Biochemist: An arginine on a target helix lies in the middle of this site, with several binder residues gathered around it. The target is an antibiotic biosynthesis monooxygenase from an Anaerolineae bacterium.

Its sequence is MIVIHVVVSIKPEYQAEFVSQEQKFMAAAQQMAGCRSFSLYKDVHQENTFAIYETWETSADFENYQQSDLFSQYRQSIGPMLMGEPTSNYYNAAPLTN

The starting minibinder is SNNSSAGNVFVNAFLLKVAVKVMEEMEGRPLTEEEKQEVKDFLRRLMARDTPIAKFLRSGSWFKVSDEELEEIIRKALEEYREERR

The predicted pose of the binder on its target:
């Protein structure tokens, strides 16, 4: 199972638009083959900061998502809203619980 | 394994897609699957270097640039790769 943890900071003027666009994008991404979860979290202690959490069944499923038109359109839409560089962490993991 | 043996550098599949597209344009033909793997291996080696392009590609900075800017940056890197392969 592939786990991705992304931390993004969003320009103050784009906060509401980012959440709206991210929700639409997540709904579409969740329909892609092998997507197990795709969630948005707000950092309650850092004003402009969000975390995105993704899980994919296989590395091939995750790679297909990254190569999709959906991902390309997402990058074009969200890129101008970013304050600084996203931080992405990638893990190959297995659940410890059922 | 490719990325694990090259240290901490993972090649984002989006960047590979862009690099393959640009290389196909430079060659004037589709790449084979073996050639796509060679491009991936080149990107991994490139991204492991201590150069401005490598730092740009390792960071999230490529997420913020236009498709045209990203393709041009990748084209310059692939021209070097193409010359090495000659």
């Amino acid at each position: 199972m592939i786990v991705i943890h992304v931390v993004v900071s969003i320009k103050p003027e784009y906060q509401a638009e980012f959440v709206s666009q991210e929700q639409k994008f997540m709904a579409a991404a969740q329909q892609m083959a092998g997507c197990r979860s795709f969630s948005l979290y707000k950092d309650v202690h850092q004003e402009n900061t969000f975390a995105i959490y993704e899980t994919w069944e296989t590395s091939a499923d995750f790679e297909n998502y990254q190569q999709s038109d959906l991902f390309s359109q997402y990058r074009q839409s969200i890129g101008p809203m970013l304050m600084g560089e996203p931080t992405s962490n990638y893990y190959n993991a297995a659940p410890l619980t059922n | 394994s490719n990325n694990s043996s090259a240290g901490n550098v993972f090649v984002n599949a989006f960047l590979l897609k862009v690099a393959v597209k640009v290389m196909e344009e430079m060659e004037g033909r589709p790449l084979t699957e073996e050639e796509k793997q060679e491009v991936k291996d080149f990107l991994r080696r490139l991204m492991a270097r201590d150069t401005p392009i490598a730092k740009f590609l390792r960071s999230g900075s490529w997420f913020k640039v236009s498709d045209e800017e990203l393709e041009e940056i990748i084209r310059k890197a692939l021209e070097e790769y193409r010359e090495e392969r000659r």

How do they meet?

Structural biologist: That arginine is the target's Arg75. The binder's first and fourth helices, with nearby residues, cover a mostly helical stretch of the target from Glu63 to Glu85. All structures and binding effects here come from computation, not from measurement.

Biochemist: Each mutant is made from the running best and compared with it. What happens when the binder changes phenylalanine 14 to glutamine and valine 65 to glutamate?

Structural biologist: The pair is predicted to impair binding severely, and no reliable complex emerges. Phe14, in the first helix, lay against the target's Phe71, Ser72 and Arg75, while the backbone of loop residue Val65 hydrogen-bonded to Arg75. Polar replacements may suit this surface poorly, but either could be responsible.

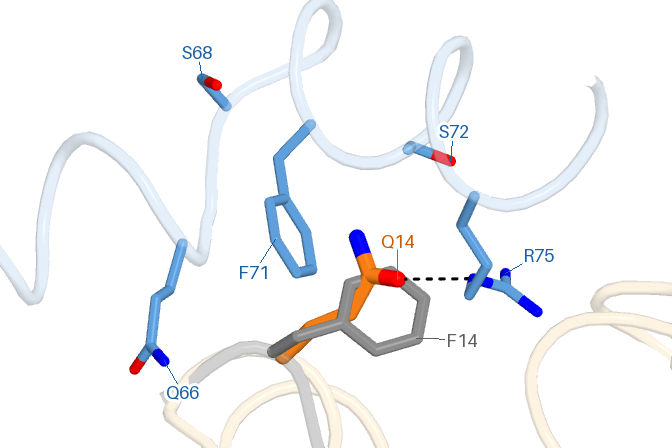
Phenylalanine 14 to glutamine near target Phe71, Ser72 and Arg75, with the old side chain gray, the new one orange and target residues blue. These views use one predicted model apiece and draw its polar contacts as dashes; the description keeps to bonds found in a majority of the models.

Biochemist: And lysine 64 to threonine, in the fourth helix?

Structural biologist: Predicted binding is essentially unchanged. Lys64 touched the target's Leu82 and Gly84; threonine keeps Leu82, and the binder's Phe63 picks up Pro86. The lysine's charge seems dispensable. The starting design remains the running best.

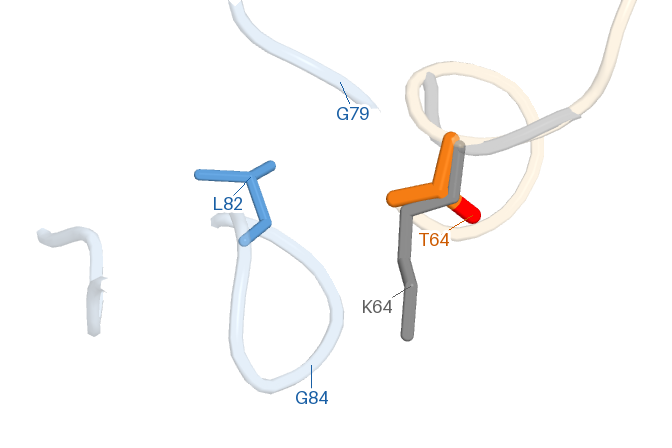
Lysine 64 to threonine beside target Gly79, Leu82 and Gly84.

Biochemist: What about its neighbor, phenylalanine 63 to valine?

Structural biologist: That is predicted to impair binding. The ring sits among the target's Phe71, Tyr74, Arg75, Ile78 and Leu82, a largely hydrophobic pocket. Valine reaches only Arg75 and Leu82, probably leaving the pocket underfilled.

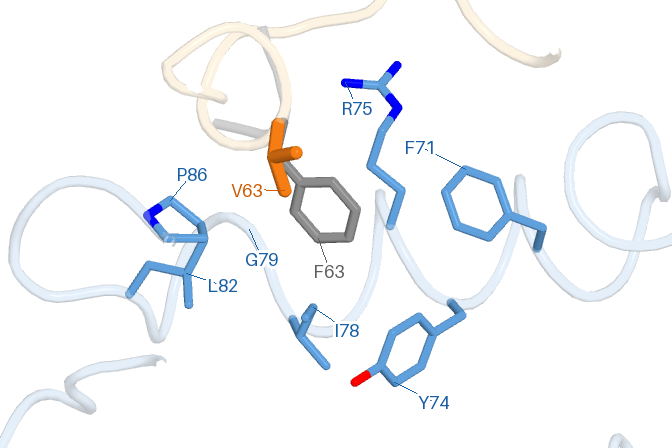
Phenylalanine 63 to valine among target Phe71, Tyr74, Arg75, Ile78 and Leu82.

Biochemist: How does asparagine 12 to histidine fare?

Structural biologist: It is predicted to improve binding. From the loop before the first helix, asparagine only grazed the target's Gln66 and Tyr90. Histidine hydrogen-bonds to Gln66 and rests against both it and Phe71. A polar ring plausibly suits a spot bordered by an amide and an aromatic group. Although the binder's Phe63 loses Ile78, this mutant becomes the running best.

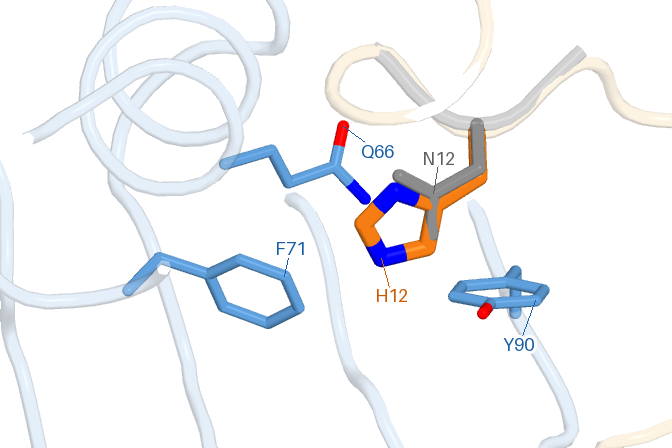
Asparagine 12 to histidine near target Gln66, Phe71 and Tyr90.

Biochemist: With His12 in place, what does alanine 13 to arginine do?

Structural biologist: The substitution is predicted to impair binding. Ala13, in the first helix, nestles against the target's Glu63, Gln66 and Gln67, with a backbone hydrogen bond to Gln66. Arginine keeps all that and adds a salt bridge to Glu63, so the contacts don't explain the loss. Perhaps confining a long, charged side chain costs more than the bridge returns.

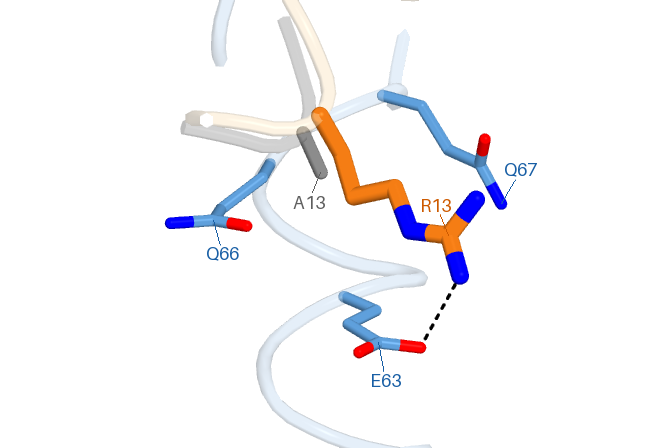
Alanine 13 to arginine beside target Glu63, Gln66 and Gln67.

Biochemist: And leucine 70 to tyrosine, in the fifth helix?

Structural biologist: It is predicted to impair binding greatly. Leucine only brushed the target's Arg75, and tyrosine makes no lasting contact. Elsewhere, the binder's His12 loses Phe71 while its Phe63 regains Ile78. Those shifts seem too small for the effect; leucine may instead support the binder's own packing.

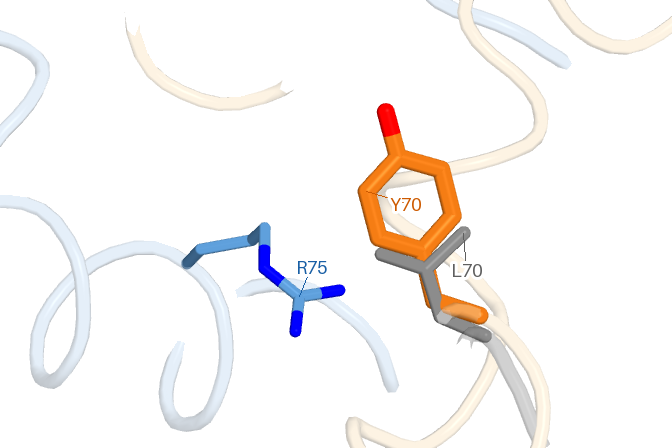
Leucine 70 to tyrosine near target Arg75.

Biochemist: What comes of phenylalanine 63 to leucine?

Structural biologist: This mutant is predicted to impair binding. Leucine keeps the target's Phe71 and Arg75 but gives up Tyr74 and Leu82. Hydrophobicity alone appears insufficient, and the breadth of a flat ring may matter.

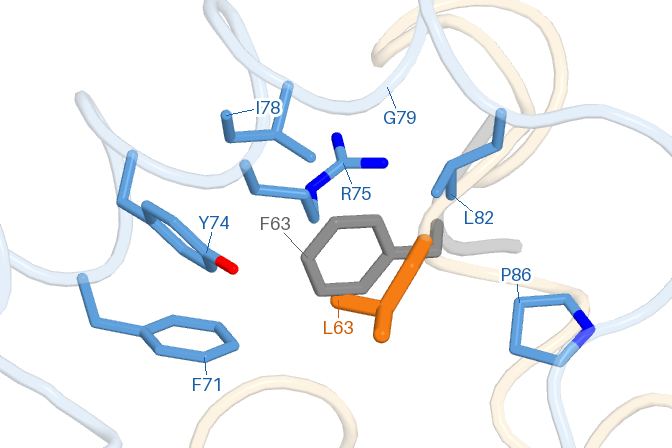
Phenylalanine 63 to leucine among target Phe71, Tyr74, Arg75 and Leu82.

Biochemist: And leucine 70 to aspartate?

Structural biologist: Aspartate is predicted to impair binding. It turns a glancing contact with the target's Arg75 into a salt bridge, and the binder's Phe63 adds Ile78 and Pro86, though its Phe14 loses Ser72. The bridge may not repay the loss of a hydrophobic residue that favors helices.

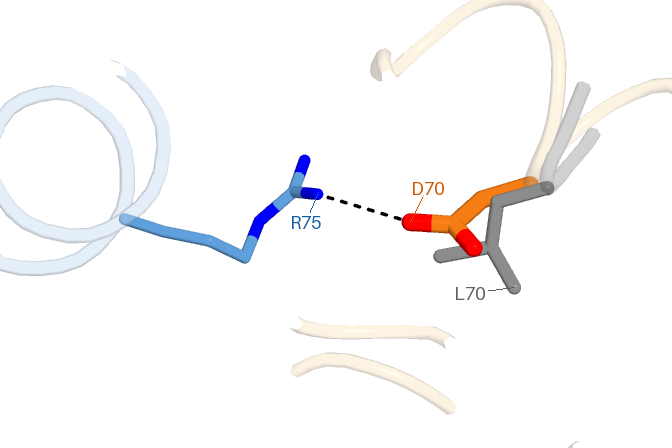
Leucine 70 to aspartate near target Arg75.

Biochemist: What about phenylalanine 63 to proline?

Structural biologist: Proline is predicted to impair binding severely. It loses the target's Phe71, Tyr74 and Leu82, retaining only Arg75. Besides vacating the pocket, it lacks a backbone amide hydrogen and may distort the fourth helix.

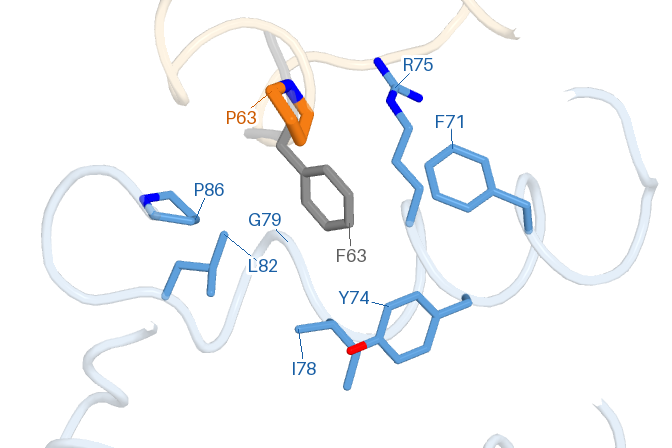
Phenylalanine 63 to proline among target Phe71, Tyr74, Arg75 and Leu82.

Biochemist: And phenylalanine 63 to tyrosine?

Structural biologist: Binding is predicted to stay about level, so the running best is unchanged. Tyrosine touches the target's Phe71 and Arg75 but not Tyr74 or Leu82. Leucine had those same partners and fared worse, so the aromatic ring presumably offers something that the contacts alone miss.

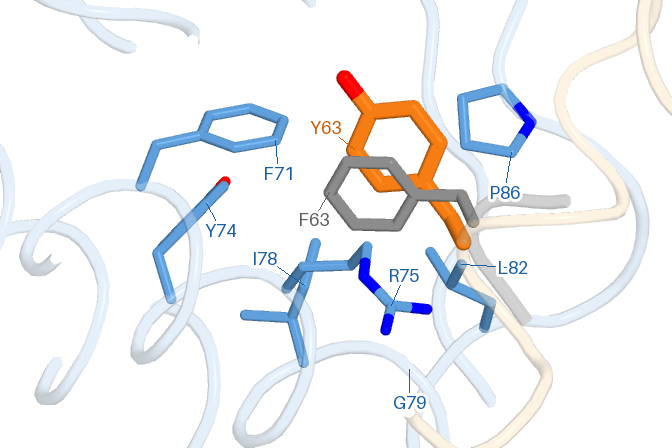
Phenylalanine 63 to tyrosine among target Phe71, Tyr74, Arg75 and Leu82.

Biochemist: Suppose the binder takes histidine 12 to asparagine together with its own arginine 75 to lysine.

Structural biologist: Together they are predicted to impair binding. Asn12 gives up the hydrogen bond to the target's Gln66 and the packing on Phe71, again just skimming Gln66 and Tyr90. Binder position 75, in the fifth helix, stays clear of the target with either residue. Given the earlier comparison of asparagine and histidine, the reversion is the likelier cause.

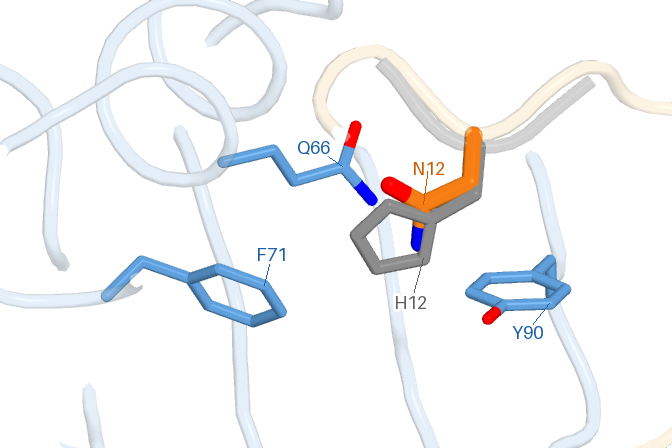
Histidine 12 to asparagine near target Gln66, Phe71 and Tyr90.

Biochemist: What of valine 9 to isoleucine with proline 30 to glutamate?

Structural biologist: They leave predicted binding much as it is, and neither is kept. Both are loop positions with no persistent target contact before or after. The binder's Phe63 gains Ile78 and Pro86, but those contacts come and go among mutants without tracking the outcome.

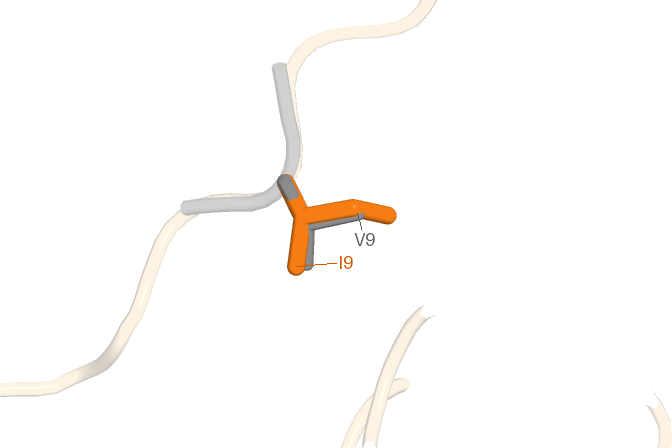
Valine 9 to isoleucine, with no target residue close enough to be drawn.

Biochemist: And phenylalanine 14 to lysine with phenylalanine 63 to valine?

Structural biologist: The combination is predicted to impair binding drastically, with no dependable placement on the target. Both rings had pressed against the target's Phe71 and Arg75. Valine alone did less harm in the starting design, which suggests that lysine adds to it, perhaps by bringing a positive charge near Arg75.

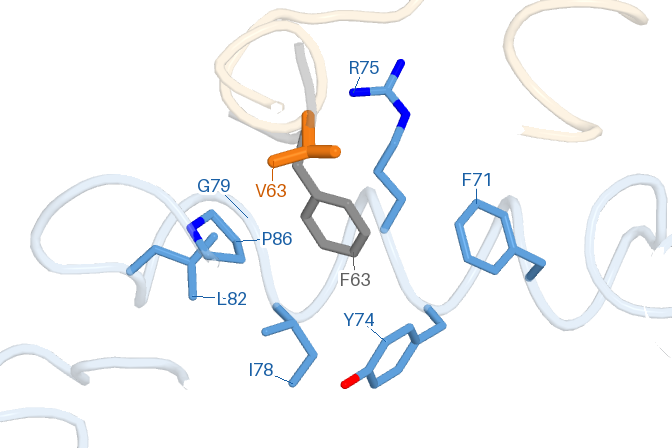
Phenylalanine 63 to valine, laid onto the earlier design's pose, among target Phe71, Tyr74, Arg75 and Leu82.

Biochemist: How about phenylalanine 10 to leucine with phenylalanine 14 to valine?

Structural biologist: This pair is predicted to impair binding heavily. Leu10, in the loop, still lies on the target's Tyr90, but Val14 keeps only Phe71, losing Ser72 and Arg75. The interface also shifts: the binder's His12 trades Phe71 for Tyr90, Ala13 loses packing on Gln66, and Trp62 loses packing on Arg75. New contacts with the target's Gly84 and Pro86 don't compensate. I suspect the smaller residue at 14, though it is never changed alone.

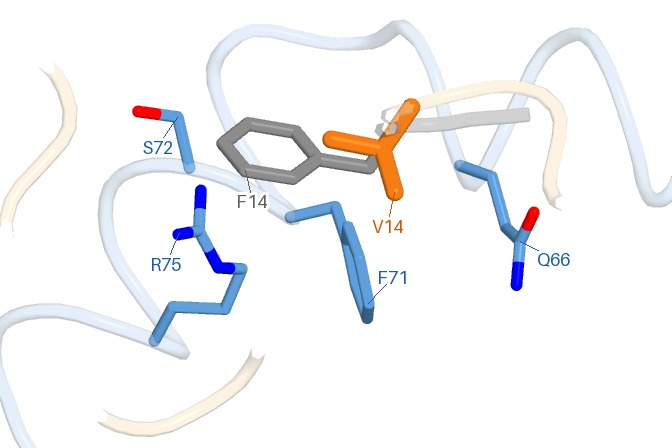
Phenylalanine 14 to valine near target Gln66, Phe71, Ser72 and Arg75.

Biochemist: And leucine 70 to glutamine?

Structural biologist: Glutamine is predicted to impair binding sharply. Like leucine, it scarcely reaches the target's Arg75, and the binder's Phe63 even gains Ile78 and Pro86, so the contacts offer no explanation. With tyrosine and aspartate also faring poorly, a structural role for leucine is a reasonable inference.

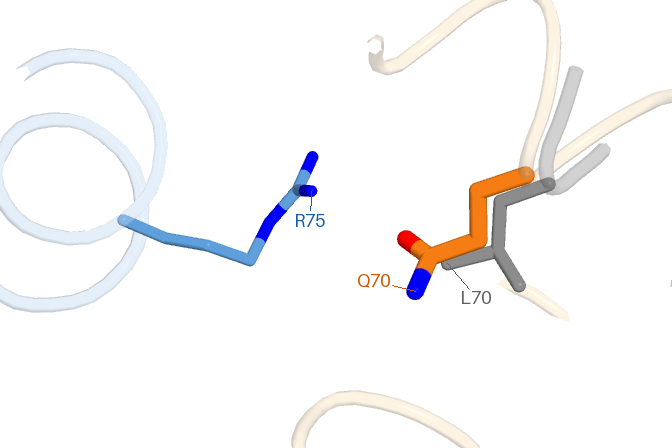
Leucine 70 to glutamine near target Arg75.

Biochemist: What follows from phenylalanine 63 to isoleucine with aspartate 67 to tyrosine?

Structural biologist: They are predicted to impair binding. Isoleucine holds the target's Arg75 and Leu82 but loses Phe71 and Tyr74. Asp67, in the fifth helix, formed a salt bridge with Arg75 and a hydrogen bond with Gln76, whereas uncharged tyrosine merely brushes Arg75. Either loss could account for the result.

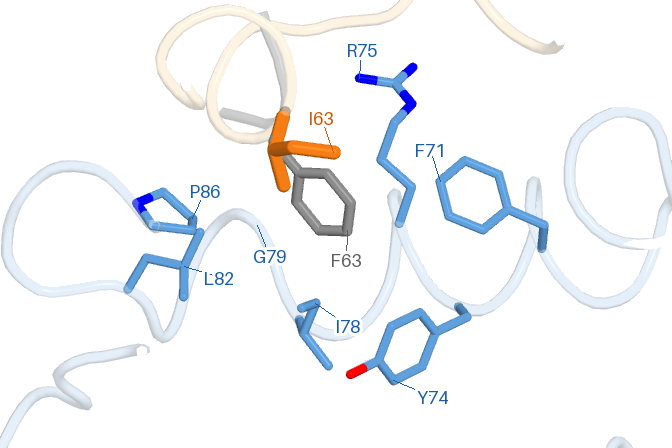
Phenylalanine 63 to isoleucine among target Phe71, Tyr74, Arg75 and Leu82.

Biochemist: And methionine 23 to leucine with lysine 64 to methionine?

Structural biologist: These are predicted to improve binding, and both enter the running best. Position 23, in the first helix, has no stable target contact either way. Lys64 was touching only the target's Leu82; methionine extends across Leu82, Gly84 and Glu85, and the binder's Phe63 adds Ile78, Gly79 and Pro86. A long, nonpolar side chain may lie well along this target loop, but Leu23 could also help from within the binder.

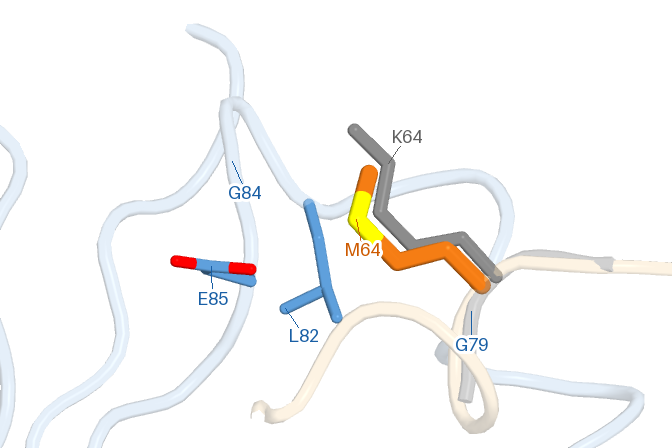
Lysine 64 to methionine beside target Leu82, Gly84 and Glu85.

Biochemist: On that background, what does phenylalanine 10 to tyrosine do?

Structural biologist: It is predicted to improve binding and is carried forward. The ring still rests on the target's Tyr90, and the residue now hydrogen-bonds to Gln66. The added hydroxyl probably supplies that bond without sacrificing any aromatic packing.

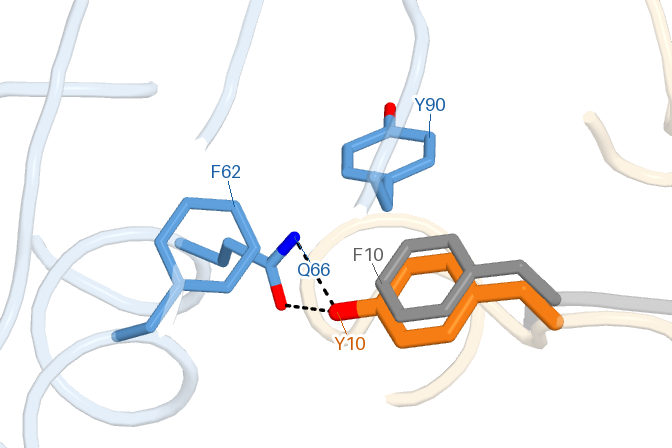
Phenylalanine 10 to tyrosine near target Phe62, Gln66 and Tyr90.

Biochemist: And histidine 12 to glycine?

Structural biologist: Glycine is predicted to impair binding greatly. The hydrogen bond to the target's Gln66 and the packing on Phe71 disappear, leaving only a faint touch on Gln66. The binder's Phe14 gains contact with Gln66, but that doesn't make up the loss. Glycine may also loosen the loop.

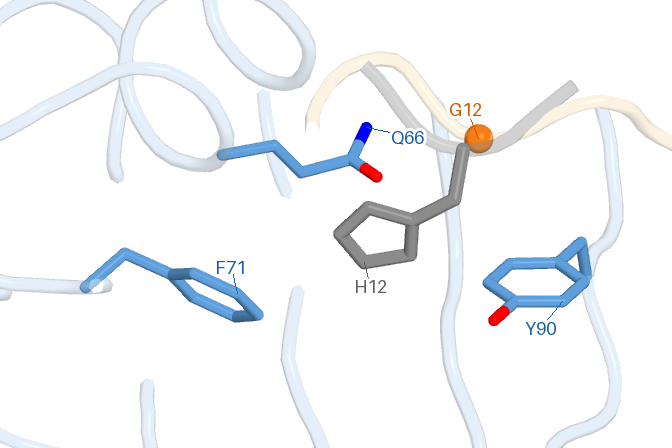
Histidine 12 to glycine near target Gln66, Phe71 and Tyr90.

Biochemist: Which design comes out best overall?

Structural biologist: The one combining phenylalanine 10 to tyrosine, asparagine 12 to histidine, methionine 23 to leucine and lysine 64 to methionine. It is predicted to bind far better than the starting design, with a confidently modelled interface.

Its sequence is SNNSSAGNVYVHAFLLKVAVKVLEEMEGRPLTEEEKQEVKDFLRRLMARDTPIAKFLRSGSWFMVSDEELEEIIRKALEEYREERR

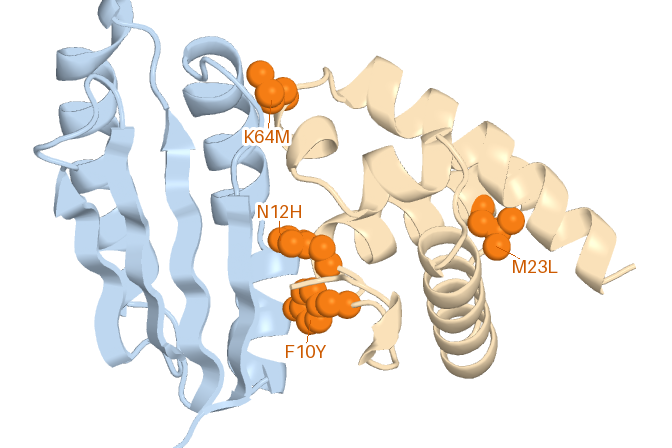
The whole final complex, with the target pale blue, the binder pale orange and the side chains that differ from the start as orange spheres.

Biochemist: So what does this target want from a binder?

Structural biologist: The predictions favor aromatic rings around the target's Phe71 and Arg75: phenylalanine or tyrosine at binder position 63, probably phenylalanine at 14, and the unvaried Trp62 alongside. Near the target's Gln66 they favor rings that also hydrogen-bond, Tyr10 and His12, followed by a small Ala13. Met64 appears to suit the loop around the target's Leu82, though its benefit can't be separated from that of Leu23.

Polar contacts complete the modelled interface, without being tested individually. The binder's Asp67 and the backbones of Trp62 and Val65 engage the target's Arg75. Its Lys17 pairs with Asp69, its Lys40 with Glu63, and its Ser59 and Ser61 hydrogen-bond to Glu85.

The predictions disfavor aliphatic residues or proline at binder position 63, asparagine or glycine at 12, and replacing Leu70, however little it touches the target. They also warn against adding charge just to make a salt bridge: Arg13 and Asp70 each form one, yet each is predicted to impair binding.